Engineer: The target is a DUF1893 domain-containing protein from Borreliaceae: MISGLNPTLRLFKDHKILYSNMERGLKPLLEVDNFINKYIQNKEGLEIYDKVVGKAAAVIIYNIGLQNVQAGVVSQPAKDFLESRGIKVAYKKLVEKINDRAESLIESLENPEEVYKYMIKRGIIVNNL

The starting nanobody, numbered sequentially along its chain, is: EVQLVESGGGVVQPGGSLRLSCAASGFTISRAVMYWYRQAAGIERELIASIESVGSTKYVDSVKGRFTISRDNSENTMYLQMNSLRAEDTGLYYCAALRLPSSSPFGPDFKGYWGQGTLVTVSS

Modelled complex:
Amino acid sequence: MISGLNPTLRLFKDHKILYSNMERGLKPLLEVDNFINKYIQNKEGLEIYDKVVGKAAAVIIYNIGLQNVQAGVVSQPAKDFLESRGIKVAYKKLVEKINDRAESLIESLENPEEVYKYMIKRGIIVNNL
Amino acid sequence: EVQLVESGGGVVQPGGSLRLSCAASGFTISRAVMYWYRQAAGIERELIASIESVGSTKYVDSVKGRFTISRDNSENTMYLQMNSLRAEDTGLYYCAALRLPSSSPFGPDFKGYWGQGTLVTVSS
């Protein structure tokens, strides 16, 4: 239940909010990928805000092809991953890790493809989205 | 000064229709994400529909196919067409806006703005 306008994910460019989502988890990132493919002609200057960015979220953001990420909270492994791929990361809070067992296992994986396969295999995300 | 003013609420029989309006001033709705929320007695406000700056729309399952959100950018006004109304649609309907994205994680004030609400009563 939402008591105010506090989206977990926002997509914006040129001083406009293009997309927002209130749902928790990784599904909003998959939905915004579909939104970008449908409505966005040019990803240049496109920015994403996500309330919590762990490594799973970071890998999805990378695969979407975004270059600018703002986070409420970002984990050190997520930040390292994104920056190693040339993606700019701004954040309100940096934490050592996200307290989530799935995130701990994902943090040791270096290959984005392996991370996706792991997430699908464990039911963290659904491949048919 | 930002203002959102809802209108169009009223009493209607089940199966009936209403069209709600949300007139905005102090900002341009085409640069924002606009929302309709409703609040039934005794519960918190719930999001029911939204329209993004590009014109794309989203709905909760309970209103899909029955409600249509739209906007007229020249009038700076958002609408909610409500068809096939049911008793459970009774409530206070609010428009809301999230304006101006921020490029800064420290102070992006994505604070929403709220209207005063317009009452919809579906009597059965």

Analyst: Every structure and binding outcome here is computed rather than measured.

Engineer: Any binding penalty from V33->Y/Y35->F in the binder's CDR1?

Analyst: Yes, a predicted penalty, so the start remains the working design. V33 rests against target I17, while Y35 touches target L5 and M22 and hydrogen-bonds to S20. The mutant has no reliable pose. Crowding at 33 or losing the hydroxyl at 35 could be responsible.

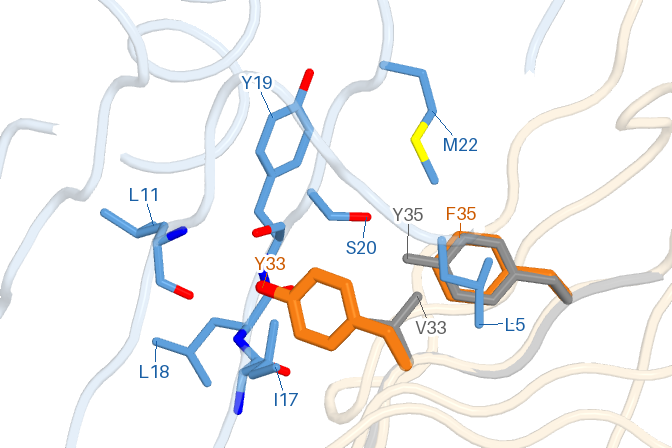
V33->Y/Y35->F overlaid on the earlier pose near target L5, I17 and S20, with old side chains gray, new ones orange and target residues blue. Here and below, any dashes link polar atoms that lie close in one sampled model; a bond that most other predictions lack is treated as absent in the text.

Engineer: Should I prioritize E52->L/P108->D when choosing binders to make?

Analyst: No particular reason; predicted binding is about the same, and neither is kept. In CDR2, position 52 trades target L18 for F35, retaining Y19. In CDR3, D108 adds a salt bridge to proline's contact with target K92 and reaches Y49. These contacts bring no evident net benefit.

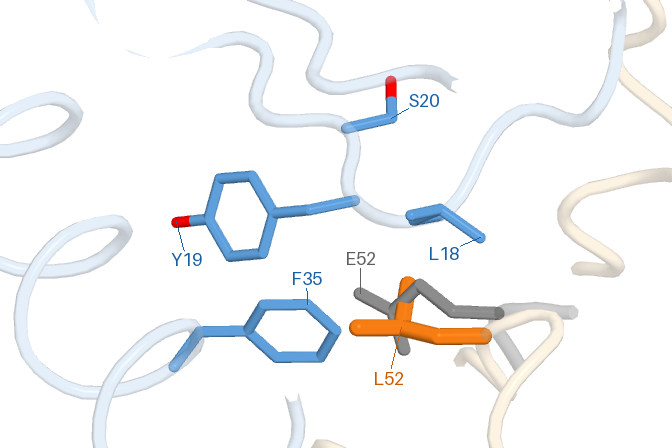
E52->L beside target L18, Y19, S20 and F35.

Engineer: What is the expected affinity change for S53->T/V54->T?

Analyst: A decrease, so the working design stands. In CDR2, S53 hydrogen-bonds to target I17's backbone, and V54 lies against target F35 and Y39. The mutations add a methyl at 53 and polarity at 54, but the mutant's pose is too uncertain to show which matters.

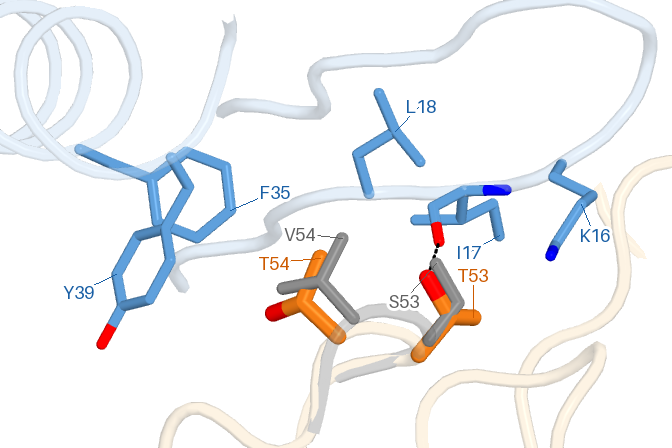
S53->T/V54->T near target I17, F35 and Y39.

Engineer: Does E52->H carry a binding penalty?

Analyst: None; it's a large predicted bonus, and H52 joins the working design. Glutamate touches target L18 and Y19, whereas histidine sits against Y19 and S20. A mostly neutral ring may suit this strand better than a carboxylate, and since the leucine mutant shows no gain, removing charge may not suffice. Binder L100 and P108 also pick up target F12, with P108 leaving target K92 for Q70.

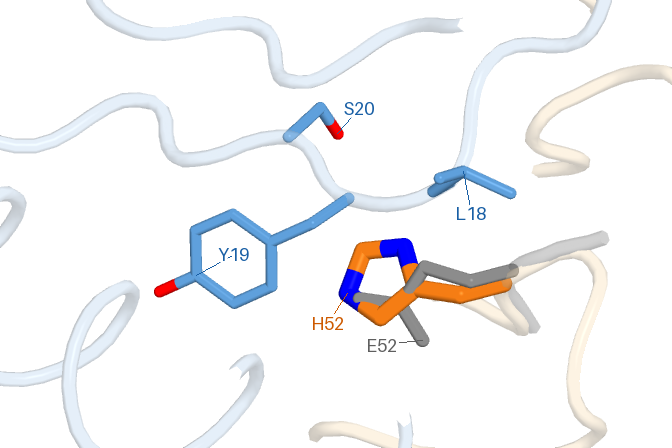
E52->H beside target L18, Y19 and S20.

Engineer: Should I prioritize P101->Y/G107->R in CDR3?

Analyst: No, set it aside; predicted binding falls sharply. P101 only grazes target H15, as G107 does target Q70, and the mutant cannot be placed confidently. Proline and glycine may help shape the loop, or the larger replacements may not fit.

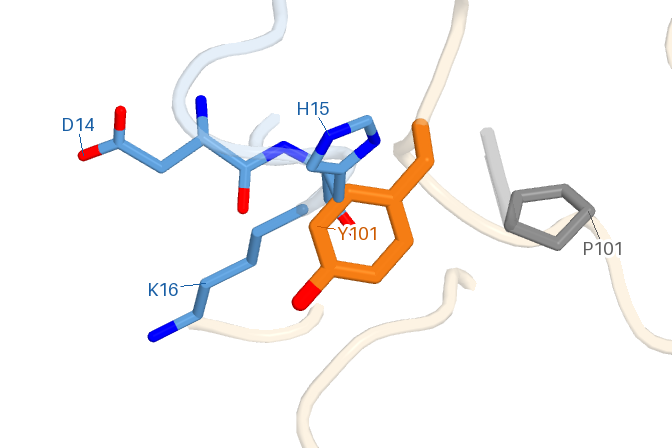
P101->Y overlaid on the earlier pose near target D14, H15 and K16.

Engineer: How is affinity expected to change with V33->Q/L100->D/S102->L?

Analyst: A large decrease, so none carries forward. V33 contacts target I17 and S20. In CDR3, L100 covers target F12, H15 and I17, while S102 skims that histidine. No dependable pose emerges. Polar replacements plausibly spoil hydrophobic packing, though the mutations cannot be separated.

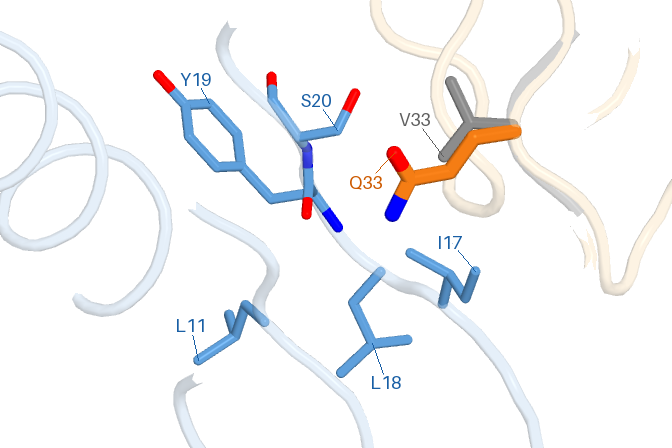
V33->Q overlaid on the earlier pose near target I17 and S20.

Engineer: Any penalty from S53->V/S103->D?

Analyst: Yes, a heavy predicted one, and both are dropped. S53 touches target K16 and bonds to I17's backbone, while S103 in CDR3 hardly reaches target H15. Valine is branched and lacks serine's hydroxyl, which could disturb that bond, but the mutant's placement is uncertain.

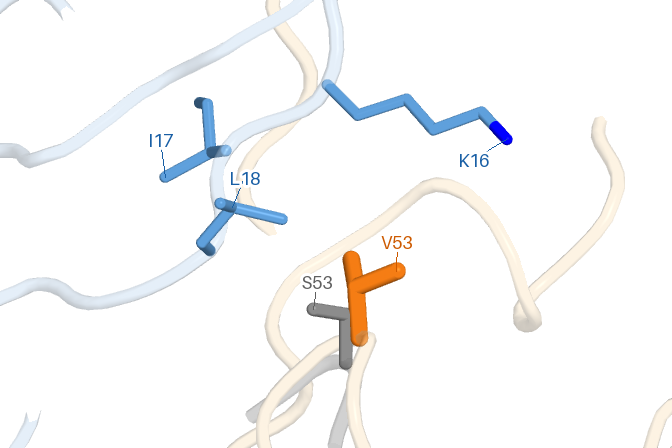
S53->V beside target K16, I17 and L18.

Engineer: Does R31->D/S56->Y/P108->Y deserve priority?

Analyst: Yes; predicted binding rises, making this the working design. In CDR1, R31 bonds to target D14's backbone but puts a positive charge beside target K16. D31 forms a salt bridge with that lysine instead. In CDR2, S56 meets only target Y39, while tyrosine spans the aromatic patch of Y19, F35 and Y39. Position 108 moves from target F12 and Q70 to Y49 and K92, and binder H52 gains a hydrogen bond to target S20. Charge pairing and aromatic packing may both help, but neither is isolated.

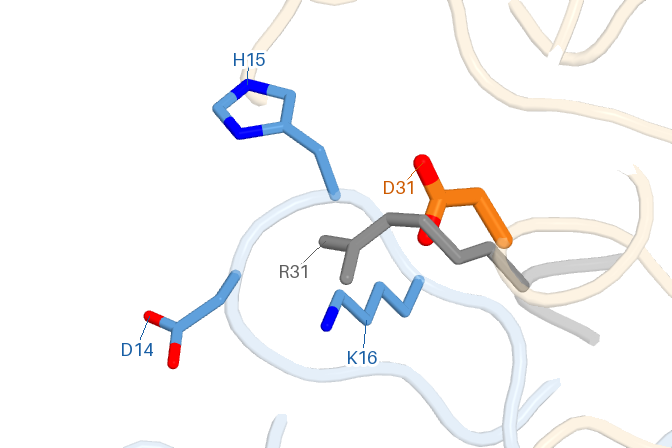
R31->D beside target D14, H15 and K16.

Engineer: What affinity change is expected from Y108->E/G112->A?

Analyst: None to speak of, so the working design stays. E108 retains target Y49 and K92, adding a hydrogen bond to the former. In CDR3, A112 leans on target L5, which glycine scarcely reaches. Possibly offsetting this, binder Y37 and A96 lose target L5, and binder H52 loses its bond to target S20.

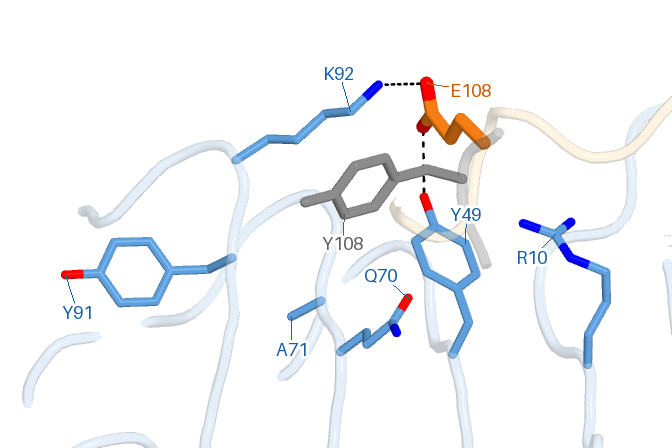
Y108->E near target Y49, Q70 and K92.

Engineer: Is there a penalty for V33->Y alone?

Analyst: Yes, a large predicted penalty, so valine stays. It fits against target I17, whereas tyrosine yields no trustworthy pose. The space beside this strand is probably too tight for the ring, which could also explain the first mutant.

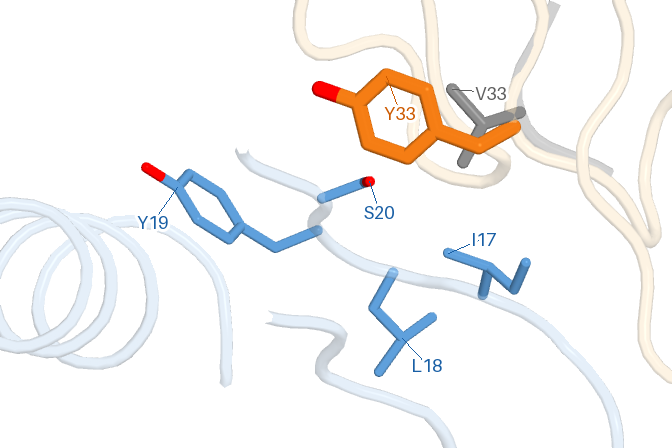
V33->Y beside target I17, L18, Y19 and S20.

Engineer: Should I favor making Y56->F/A97->L/L100->I?

Analyst: No particular reason; modelled binding is essentially level, and none is adopted. F56 covers the same target aromatics as tyrosine, suggesting the ring matters more than the hydroxyl. CDR3 position 97 remains at the fringe of target L5. I100 adds target I17 to F12 and H15, but binder H52 loses its bond to target S20.

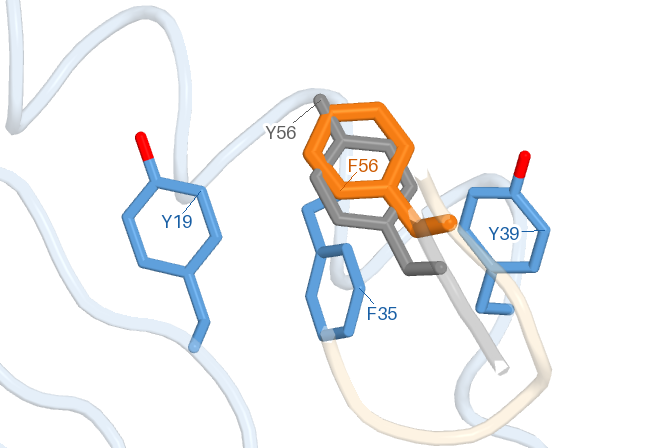
Y56->F against target Y19, F35 and Y39.

Engineer: What is the expected affinity change for Y35->V/G107->R?

Analyst: A steep decrease, so both are discarded. V35 gives up tyrosine's contact with target M22 and bond to S20, and only brushes L5. R107 keeps glycine's backbone bond to target Q70, loses that to R10 and gains F12. Shortening 35 looks costly, but G107->R appears in another much poorer mutant and may share the blame.

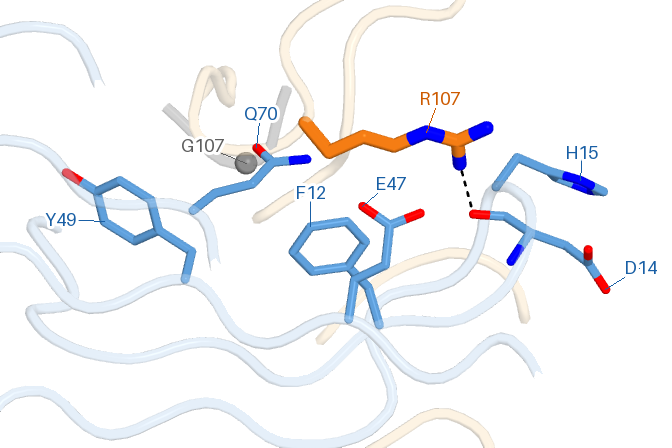
G107->R near target F12, Y49 and Q70.

Engineer: Any binding cost to L98->N/R99->I/G112->S in CDR3?

Analyst: Yes, a large computed cost, leaving the working design unchanged. L98 lies against target P7 and I17, while asparagine trades I17 for L5. Position 99 stays marginal to target I17, and S112 gains a bond to target L5's backbone. A polar amide may suit this hydrophobic patch poorly, though binder H52 also loses its bond to target S20.

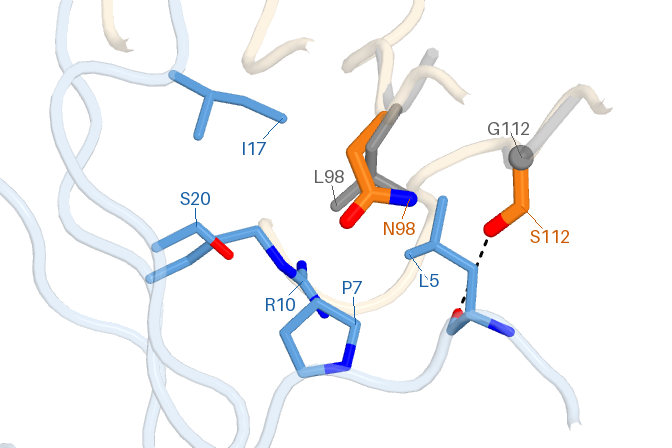
L98->N/G112->S near target L5, P7 and I17.

Engineer: Should I prioritize S53->T/Y56->F?

Analyst: No, pass over it; predicted binding falls. Here S53 touches target L18, while T53 bonds to target I17's backbone. However, binder D31 loses its backbone bond to that residue, and binder H52 its bond to target S20. F56 keeps the aromatic contacts and seems tolerated earlier, so I suspect threonine's branching.

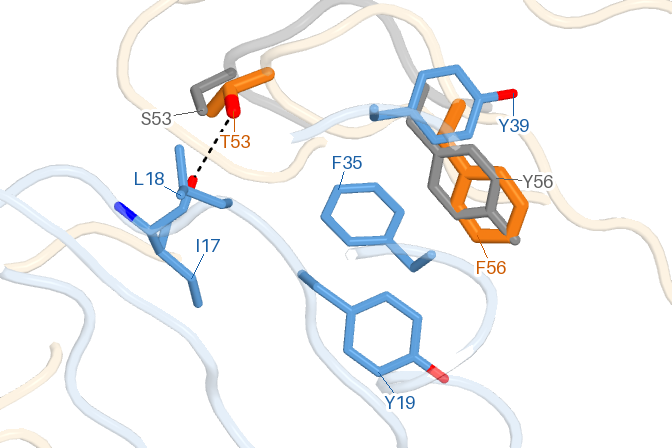
S53->T/Y56->F near target I17, Y19, F35 and Y39.

Engineer: How is affinity expected to change with V54->T/P101->V?

Analyst: An increase, and both enter the working design. V54 presses against target F35 and Y39, whereas T54 only skims target L18 and F35. V101 loses proline's faint contact with target H15. These changes don't explain the gain, which may be indirect: binder S53 gains backbone pairing with target I17, and binder Y108 reaches target F12 and E47. Neither mutation can take sole credit.

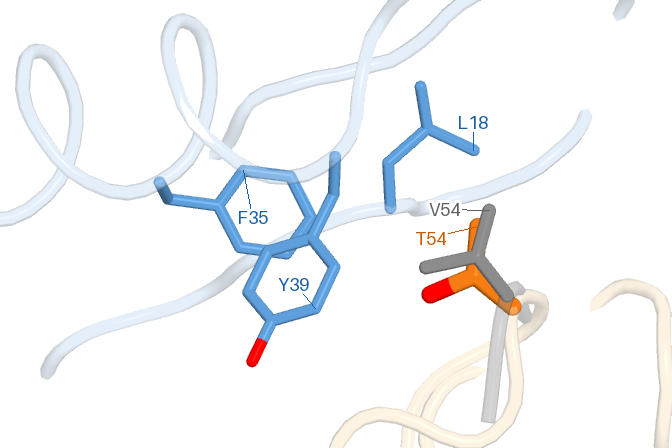
V54->T near target L18, F35 and Y39.

Engineer: Which design comes out best?

Analyst: The one carrying R31->D/E52->H/V54->T/S56->Y/P101->V/P108->Y, predicted to bind far better than the start, with a confidently modelled interface: EVQLVESGGGVVQPGGSLRLSCAASGFTISDAVMYWYRQAAGIERELIASIHSTGYTKYVDSVKGRFTISRDNSENTMYLQMNSLRAEDTGLYYCAALRLVSSSPFGYDFKGYWGQGTLVTVSS

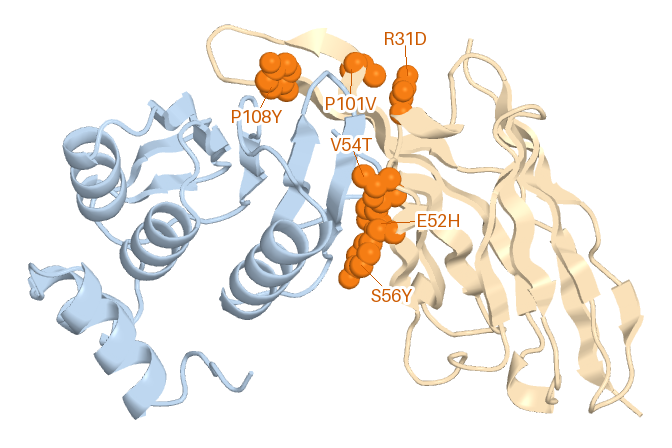
The final complex, with the target pale blue, the binder pale orange and mutated side chains as orange spheres.

Engineer: What does this target want from a binder?

Analyst: The predictions favor a close fit along the target strand from K16 to S20. Binder H52, packing there and bonding to target S20, has the clearest support. Around it, they favor compact V33, unbranched S53 bonding to the target backbone, and Y35 reaching target L5, S20 and M22.

Combined mutations suggest an acid at binder 31 facing target K16, an aromatic at 56 against target Y19, F35 and Y39, and aliphatic side chains at 98 and 100. Binder F110 and framework Y37 and W114 add packing but are never varied, while 108 accepts several chemistries.

The predictions argue against bulk at 33 and, less directly, against branching at 53, shortening 35, arginine at 107, and polar replacements at 33, 98 or 100.